# A nanobody on the helical face of ClpS

The surface covered by this nanobody was a largely hydrophobic patch, formed by helices and their adjoining loops and bordered by glutamates. It belonged to ClpS, the ATP-dependent Clp protease adapter protein, from Hyphomicrobiales. All structures and effects on binding described here were computed, and none has been checked by experiment.

Target sequence: MSQDDTVITPKTVIKPKVDKPKLYKVILFNDDYTPREFVEMILQAVFRTGDAVAHRIMITAHQKGSCVVAVYARDIAETKVTEAMDYAKEAGFPLMFTAEPEE

Starting nanobody: DVQLVESGGGLVQAGGSLGLSCAASGTSFKVLFAGWYRQAPGKQREMVATSLSEESNHYADSAKGRFTISRDNAKNTVYLQMNSLKPEDTAVYYCNYLLQDSSGKVRFYWGQGTQVTVSS

Backbone model:
């Protein structure tokens, strides 16, 4: 009729593992048409790098084919990539960035 | 508000010269980039010349040696001097600017276009 009201509450509290926010790396790709100084201007204006860092990223992309620019949360990374590529498109250059998960 | 005023277009005989100008007026801003583009009937708009600074200019192959881009940063004006004009240079010429305001916000602006017609 009545059930025993002694309920053993599980001792185990399942603590979710706190995952770090998923970050996205922005990658610049080399091309043969976009002027180097335009690439550096975009890095400074959109990605807010310093002058020396922008130059180093541009040179690395030229030498290696690509270079990581910065790391952001997904929405920020995607927004900045879109903005940079839209500016390049308006200027008539095929400049390319991607946003990829960091691990 | 930023306003672009293009001028200097018109009709010219082949071999002649024309100078275009494009002044940007409005609130305070920094010019990150300026360029000249053209679009002939039935063709895609193409870059003619671009300027990142007074010392950093780039040209399409069709413009090299004949056209010169220059800029006057004090007047926020970009110029295109076109020499040795050919009928195939006939197009509507557009200027653009990439401008940064004091808050760091960046935006492109396009002119309305000016017609250049080169008669043979």
């Amino acid at each position: 009729m009545s059930q025993d009201d002694t309920v053993i509450t599980p001792k185990t509290v399942i603590k979710p593992k706190v995952d770090k926010p998923k970050l996205y790396k922005v990658i610049l790709f080399n091309d043969d048409y976009t002027p180097r100084e335009f690439v550096e201007m975009i890095l400074q204006a959109v990605f807010r790098t310093g002058d020396a860092v922008a130059h180093r990223i541009m040179i690395t992309a030229h030498q290696k084919g690509s270079c990581v620019v910065a790391v952001y949360a997904r929405d920020i990374a995607e927004t900045k990539v879109t903005e940079a590529m839209d500016y390049a498109k308006e200027a008539g250059f095929p400049l390319m960035f991607t946003a990829e998960p960091e691990e | 508000d930023v306003q672009l005023v293009e001028s200097g277009g018109g009709l010219v005989q082949a071999g002649g010269s024309l100078g275009l100008s494009c002044a940007a007026s409005g609130t305070s801003f920094k010019v990150l980039f300026a360029g000249w583009y053209r679009q002939a009937p039935g063709k895609q708009r193409e870059m003619v010349a671009t300027s990142l600074s007074e010392e950093s200019n780039h040209y399409a192959d069709s413009a090299k040696g004949r056209f010169t881009i220059s800029r006057d940063n004090a007047k926020n004006t970009v110029y295109l001097q076109m020499n040795s004009l050919k009928p195939e240079d006939t197009a509507v010429y557009y200027c653009n600017y990439l401008l940064q305001d004091s808050s760091g916000k960046v935006r492109f602006y396009w002119g309305q276009g000016t017609q250049v017609t080169v008669s043979s």

Residues are numbered sequentially along each chain, without an antibody numbering scheme. On the target, one helix presented E37, F38 and M41, another presented Y87, E90 and A91, and loops added P35 and F93. Each mutant was compared with its parent, the best design up to that point, and edits were discarded unless they improved on it.

## The helical face and its charged edge

The edit F108M, in CDR3, gave a mutant far inferior to the starting design by the score. The phenylalanine ring had rested against target Y87, E90 and A91, whereas with methionine the nanobody could not be placed reliably. Methionine is hydrophobic but flexible, which suggests that the site depended on the shape of a flat, rigid ring.

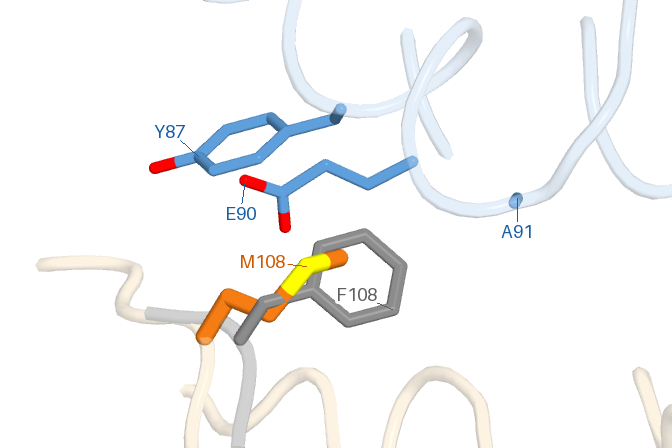
F108M beside target Y87, E90 and A91, with the old side chain in gray, the new one in orange and target residues in blue. Dashes in these pictures mark polar contacts in a single prediction; some don't hold up in repeat predictions, and the text doesn't count them.

With L32W, in CDR1, computed binding went down steeply. Leucine had touched target M41, and tryptophan kept that contact while reaching on to Q44 and A45. The wider footprint brought no benefit, perhaps because so large a ring was hard to accommodate against the helix.

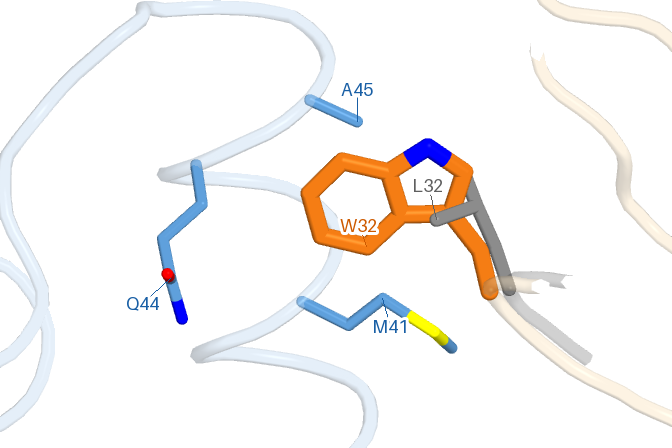
L32W with target M41, Q44 and A45.

Q100E, in CDR3, was superior by the score and was carried forward in the new parent. Glutamine had found no lasting partner, but glutamate formed a salt bridge with target R48. Binder N96 also gained a hydrogen bond to the backbone of target E90. Since the two side chains are almost the same size, the added negative charge was the likely source of the gain.

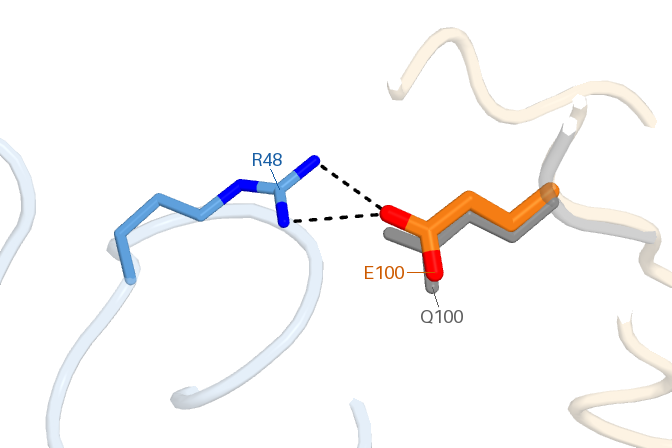
Q100E with target R48.

## The contacts of CDR1 and CDR2

L32G made the mutant far inferior to the parent by the score. Glycine removed the side chain that had met target M41, and no dependable binding arrangement emerged. It may also have loosened CDR1. Together with the tryptophan result, this pointed to a preference for a medium-sized hydrophobic residue.

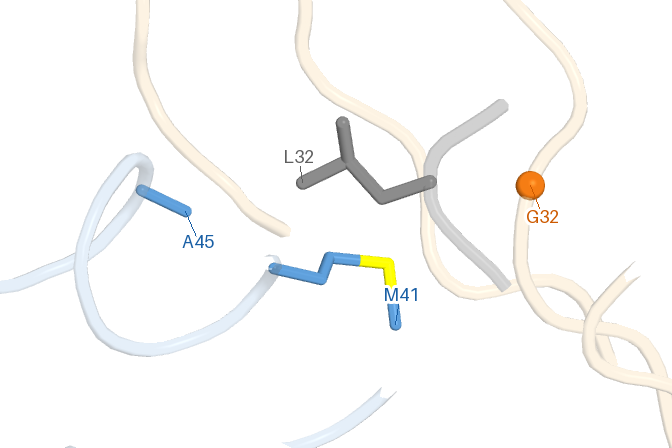
L32G with target M41 and A45.

Computed binding went down sharply with L52K, in CDR2. Leucine had lain across target E37, F38 and M41. Lysine kept no consistent contact, and the nanobody adopted a different pose. Although an acidic residue was nearby, the position seemed to need nonpolar packing more than an opposite charge.

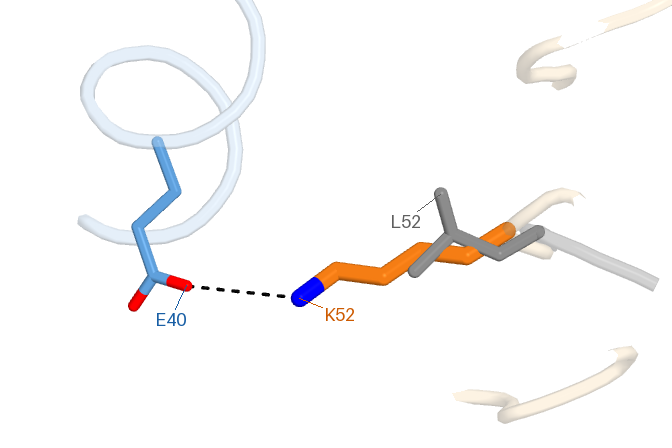
L52K with target E40, showing the old binder laid onto the new pose.

The CDR1 edit F33Y proved far inferior by the score. Phenylalanine had nestled among target F38, A91 and F93. Tyrosine retained F38 and A91 but lost F93, and the hydrogen bond from binder N96 disappeared. The added hydroxyl was probably a poor fit in these nonpolar surroundings, where it would need both room and a polar partner.

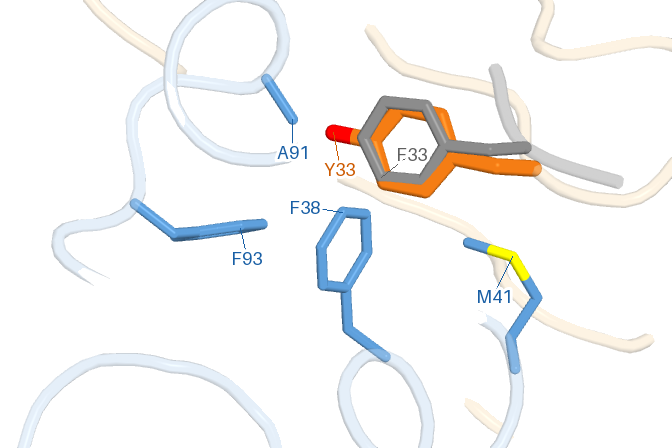
F33Y with target F38, M41, A91 and F93.

H58W, in CDR2, left computed binding essentially unchanged and was not kept. Histidine had leaned on target P35, which tryptophan only grazed. Elsewhere, binder M47 gained contacts with target G92 and F93, while binder N96 lost its hydrogen bond. These gains and losses may have offset one another.

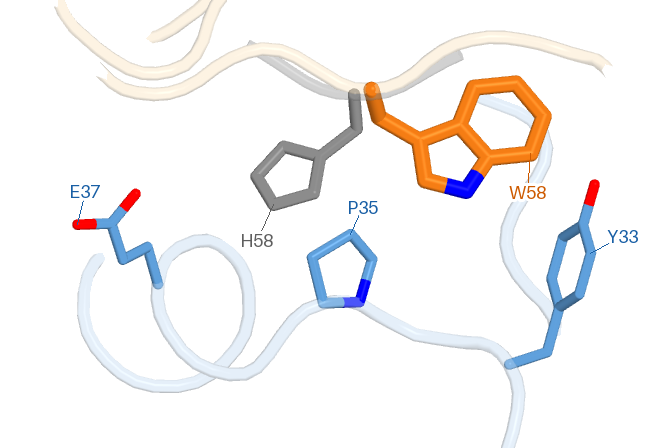
H58W with target Y33, P35 and E37.

## CDR3 and its neighbors across the helices

E100Y sent computed binding a long way down. Tyrosine settled against target A45 at the cost of the salt bridge to R48. Binder L52 also lost contact with target M41, and binder N96 lost its hydrogen bond. Glutamate had now outperformed both glutamine and tyrosine, strengthening the inference that charge mattered here.

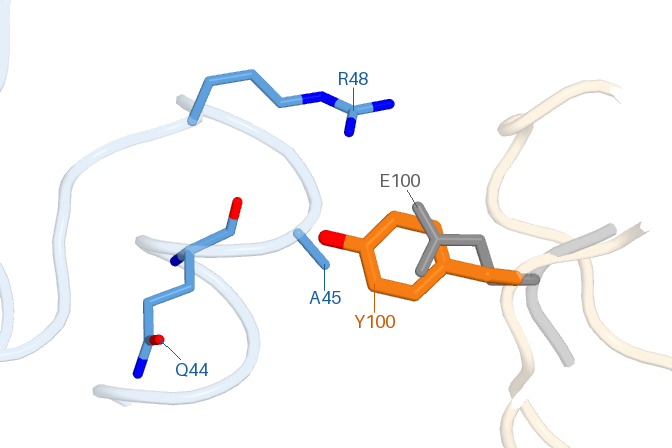
E100Y with target Q44, A45 and R48.

The mutant combining L32K and F108N was far inferior by the score. In the parent, leucine had covered target M41 and phenylalanine had covered Y87, E90 and A91, but the mutant yielded no trustworthy model of the complex. Both edits put polar groups at hydrophobic contacts, and their separate effects could not be told apart.

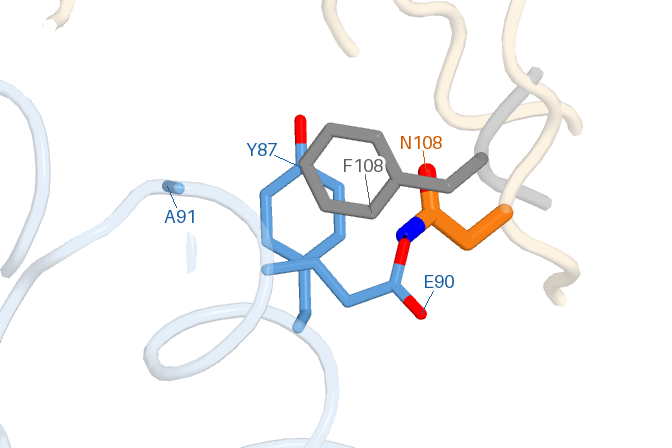
F108N with target Y87, E90 and A91.

After the CDR3 edit R107L, computed binding went down. Arginine had only brushed target Y87, and leucine made no persistent contact. The hydrogen bond from binder N96 was lost, but that had also happened with H58W at no net cost, so the contacts did not readily explain this decline.

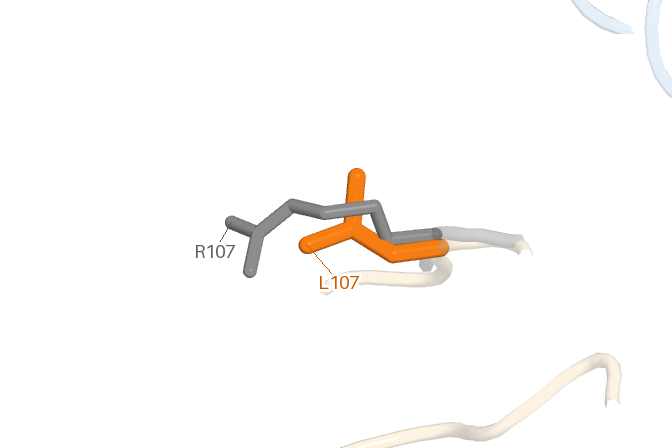
R107L, with no target residue close enough to be drawn.

S56R and L98I together were far inferior to the parent by the score. Serine in CDR2 had hydrogen-bonded to target E37, and leucine in CDR3 had spanned target M41 and Y87. After the edits, the nanobody's placement became uncertain. The bulk of arginine, the different branching of isoleucine, or both could have disturbed the fit.

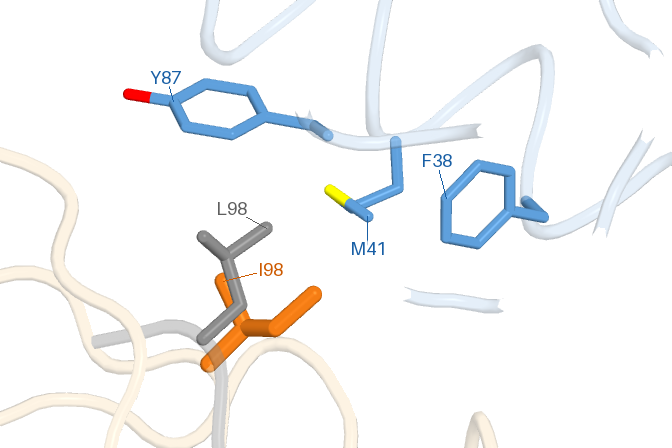
L98I with target F38, M41 and Y87.

F108H also took computed binding far down. The packing against target Y87, E90 and A91 gave way to a complex with no well-defined arrangement. Histidine offers a flat ring, but a smaller and more polar one, so flatness alone was apparently insufficient.

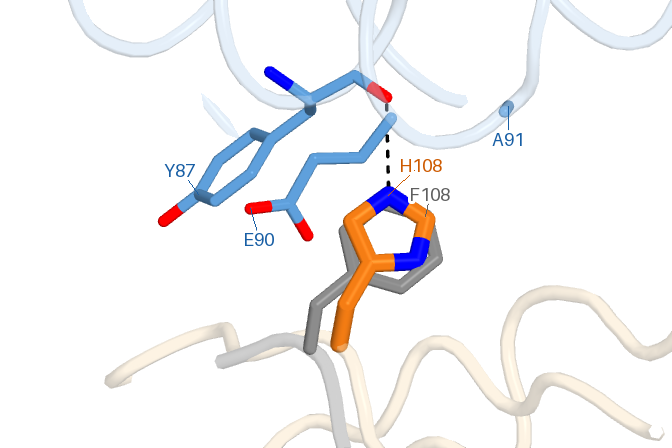
F108H with target Y87, E90 and A91.

Pairing V106W with F108L produced a far inferior mutant by the score. Valine had held target Y87 through side-chain packing and a backbone hydrogen bond, alongside the ring of binder F108. The mutant could not be positioned with any certainty. Loss of the ring was a plausible cause, given the earlier mutants, but crowding by tryptophan could not be excluded.

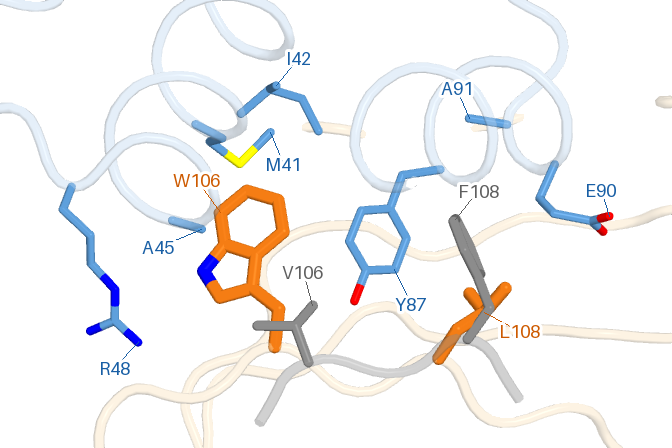
V106W and F108L with target residues including A45, Y87, E90 and A91.

## The target's loops and the surroundings of Y87

With H58K, computed binding went down. Lysine preserved the contact with target P35 and added one with F93, so lost packing did not account for the result. Because histidine and tryptophan had performed alike, these nonpolar loop residues may have suited a ring better than a flexible, charged chain.

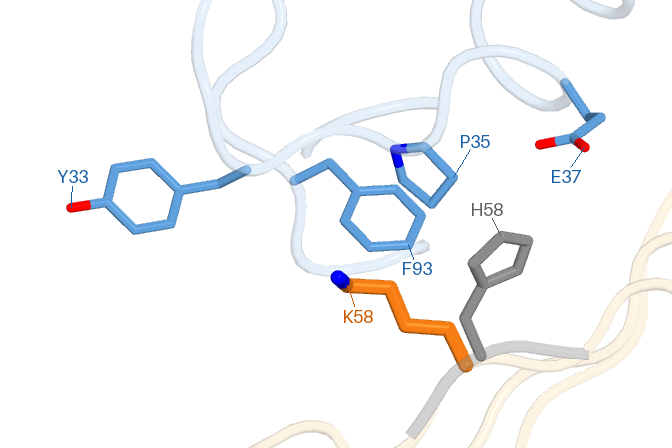
H58K with target Y33, P35, E37 and F93.

F108W was inferior by the score, though less severely than the other replacements at this position. Tryptophan still lay against target Y87, E90 and A91, while binder N96 lost its hydrogen bond. A large, mostly nonpolar ring seemed able to preserve the interface, with phenylalanine the closer fit.

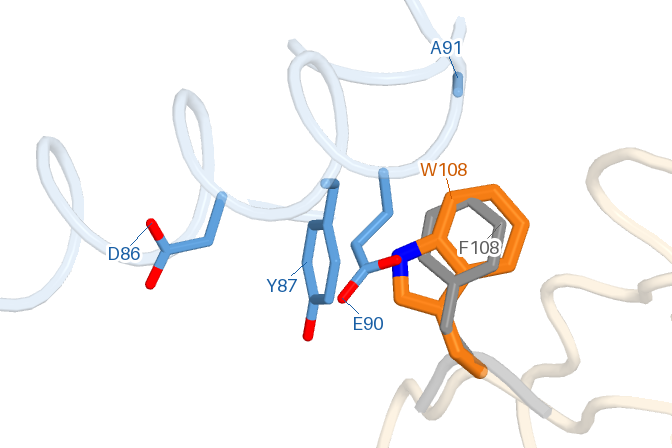
F108W with target D86, Y87, E90 and A91.

The edit V106E brought computed binding down. Glutamate kept the packing and backbone hydrogen bond with target Y87 and reached A45, but it placed a negative charge near target E83. Binder L32 also lost contact with target M41, as did binder F108 with target A91. Repulsion and the loosened packing probably outweighed the extra reach.

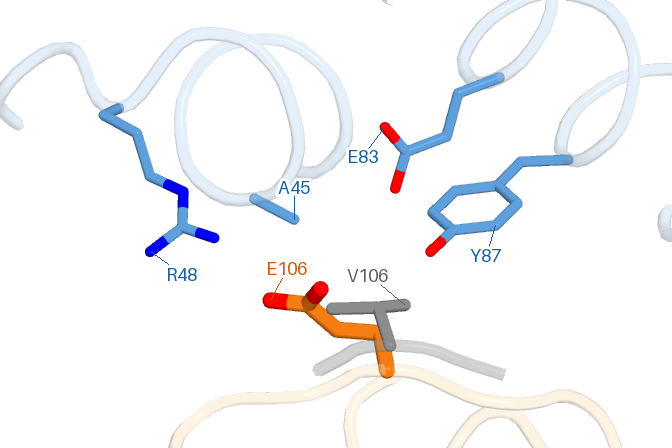
V106E with target A45, R48, E83 and Y87.

The mutant carrying K105N and V106I was superior by the score, and both edits joined Q100E in the parent. Neither lysine nor asparagine at position 105 engaged the target steadily. Isoleucine preserved valine's interactions with target Y87 and extended to A45 without bringing a charge. Binder S56 gained packing against target E37, while the hydrogen bond from binder N96 was lost and so appeared dispensable. The added nonpolar reach was a plausible explanation, although neither edit was tested alone.

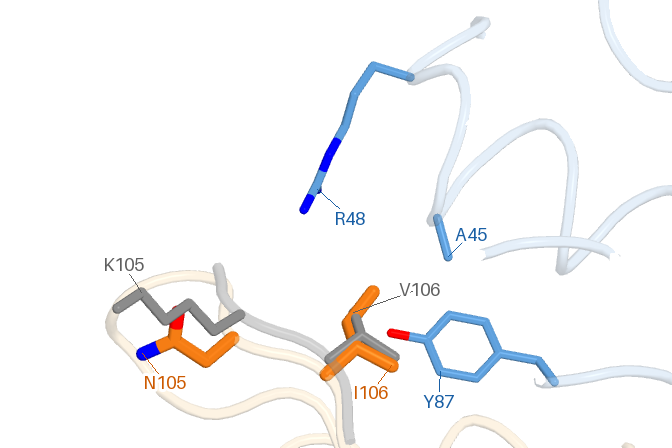
V106I and K105N with target A45, R48 and Y87.

## CDR2 against the helix

With L52V, computed binding went up, and the edit was retained. Valine touched target E37, F38 and M41 just as leucine had, while binder T50 and H58 both gained contact with target F93. The shorter side chain may have let CDR2 settle closer to the target while preserving the nonpolar character that lysine had lacked.

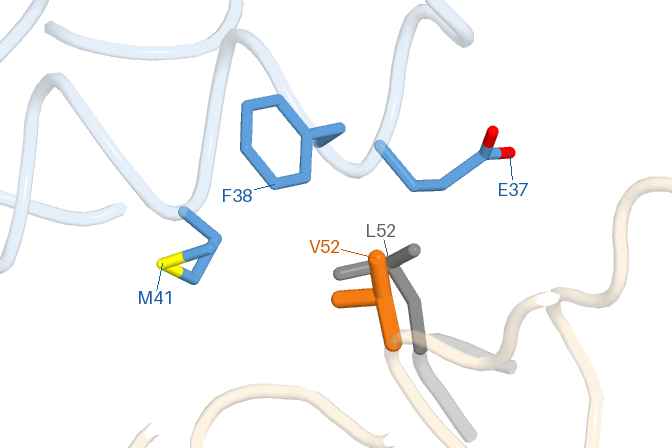
L52V with target E37, F38 and M41.

## The interface as a whole

The best design combined L52V, Q100E, K105N and V106I. It was far superior to the starting nanobody by the score, and its interface was predicted with confidence.

Final nanobody: DVQLVESGGGLVQAGGSLGLSCAASGTSFKVLFAGWYRQAPGKQREMVATSVSEESNHYADSAKGRFTISRDNAKNTVYLQMNSLKPEDTAVYYCNYLLEDSSGNIRFYWGQGTQVTVSS

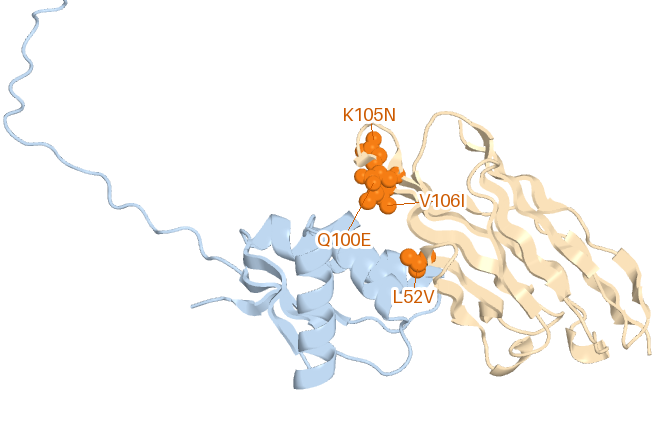
The final complex, with the target in pale blue, the binder in pale orange and the side chains that differ from the start as orange spheres.

The predictions favored a closely fitted hydrophobic center. On the binder, this meant phenylalanine at 108 against target Y87, E90 and A91, and phenylalanine at 33 among target F38, A91 and F93. Aliphatic side chains of modest size surrounded target M41: leucine at binder positions 32 and 98, and valine at 52. Isoleucine at 106 linked target A45 and Y87, although its benefit was seen only together with K105N.

At the edges, the predictions favored glutamate at binder position 100, opposite target R48, and a ring at 58 near target P35. The best design also kept the hydrogen bonds from binder Y37, S56 and W110 to the target's A91 backbone, E37 and E90, respectively, and from the backbone of binder residue 106 to target Y87.

The changes to avoid were polar or charged groups in the hydrophobic center, any of the tested substitutes for binder F108, extremes of size at 32, lysine at 58, leucine in place of R107, and a negative charge near target E83. Additional contacts did not by themselves raise predicted binding, which seemed to depend more on matching each site in size, shape and charge.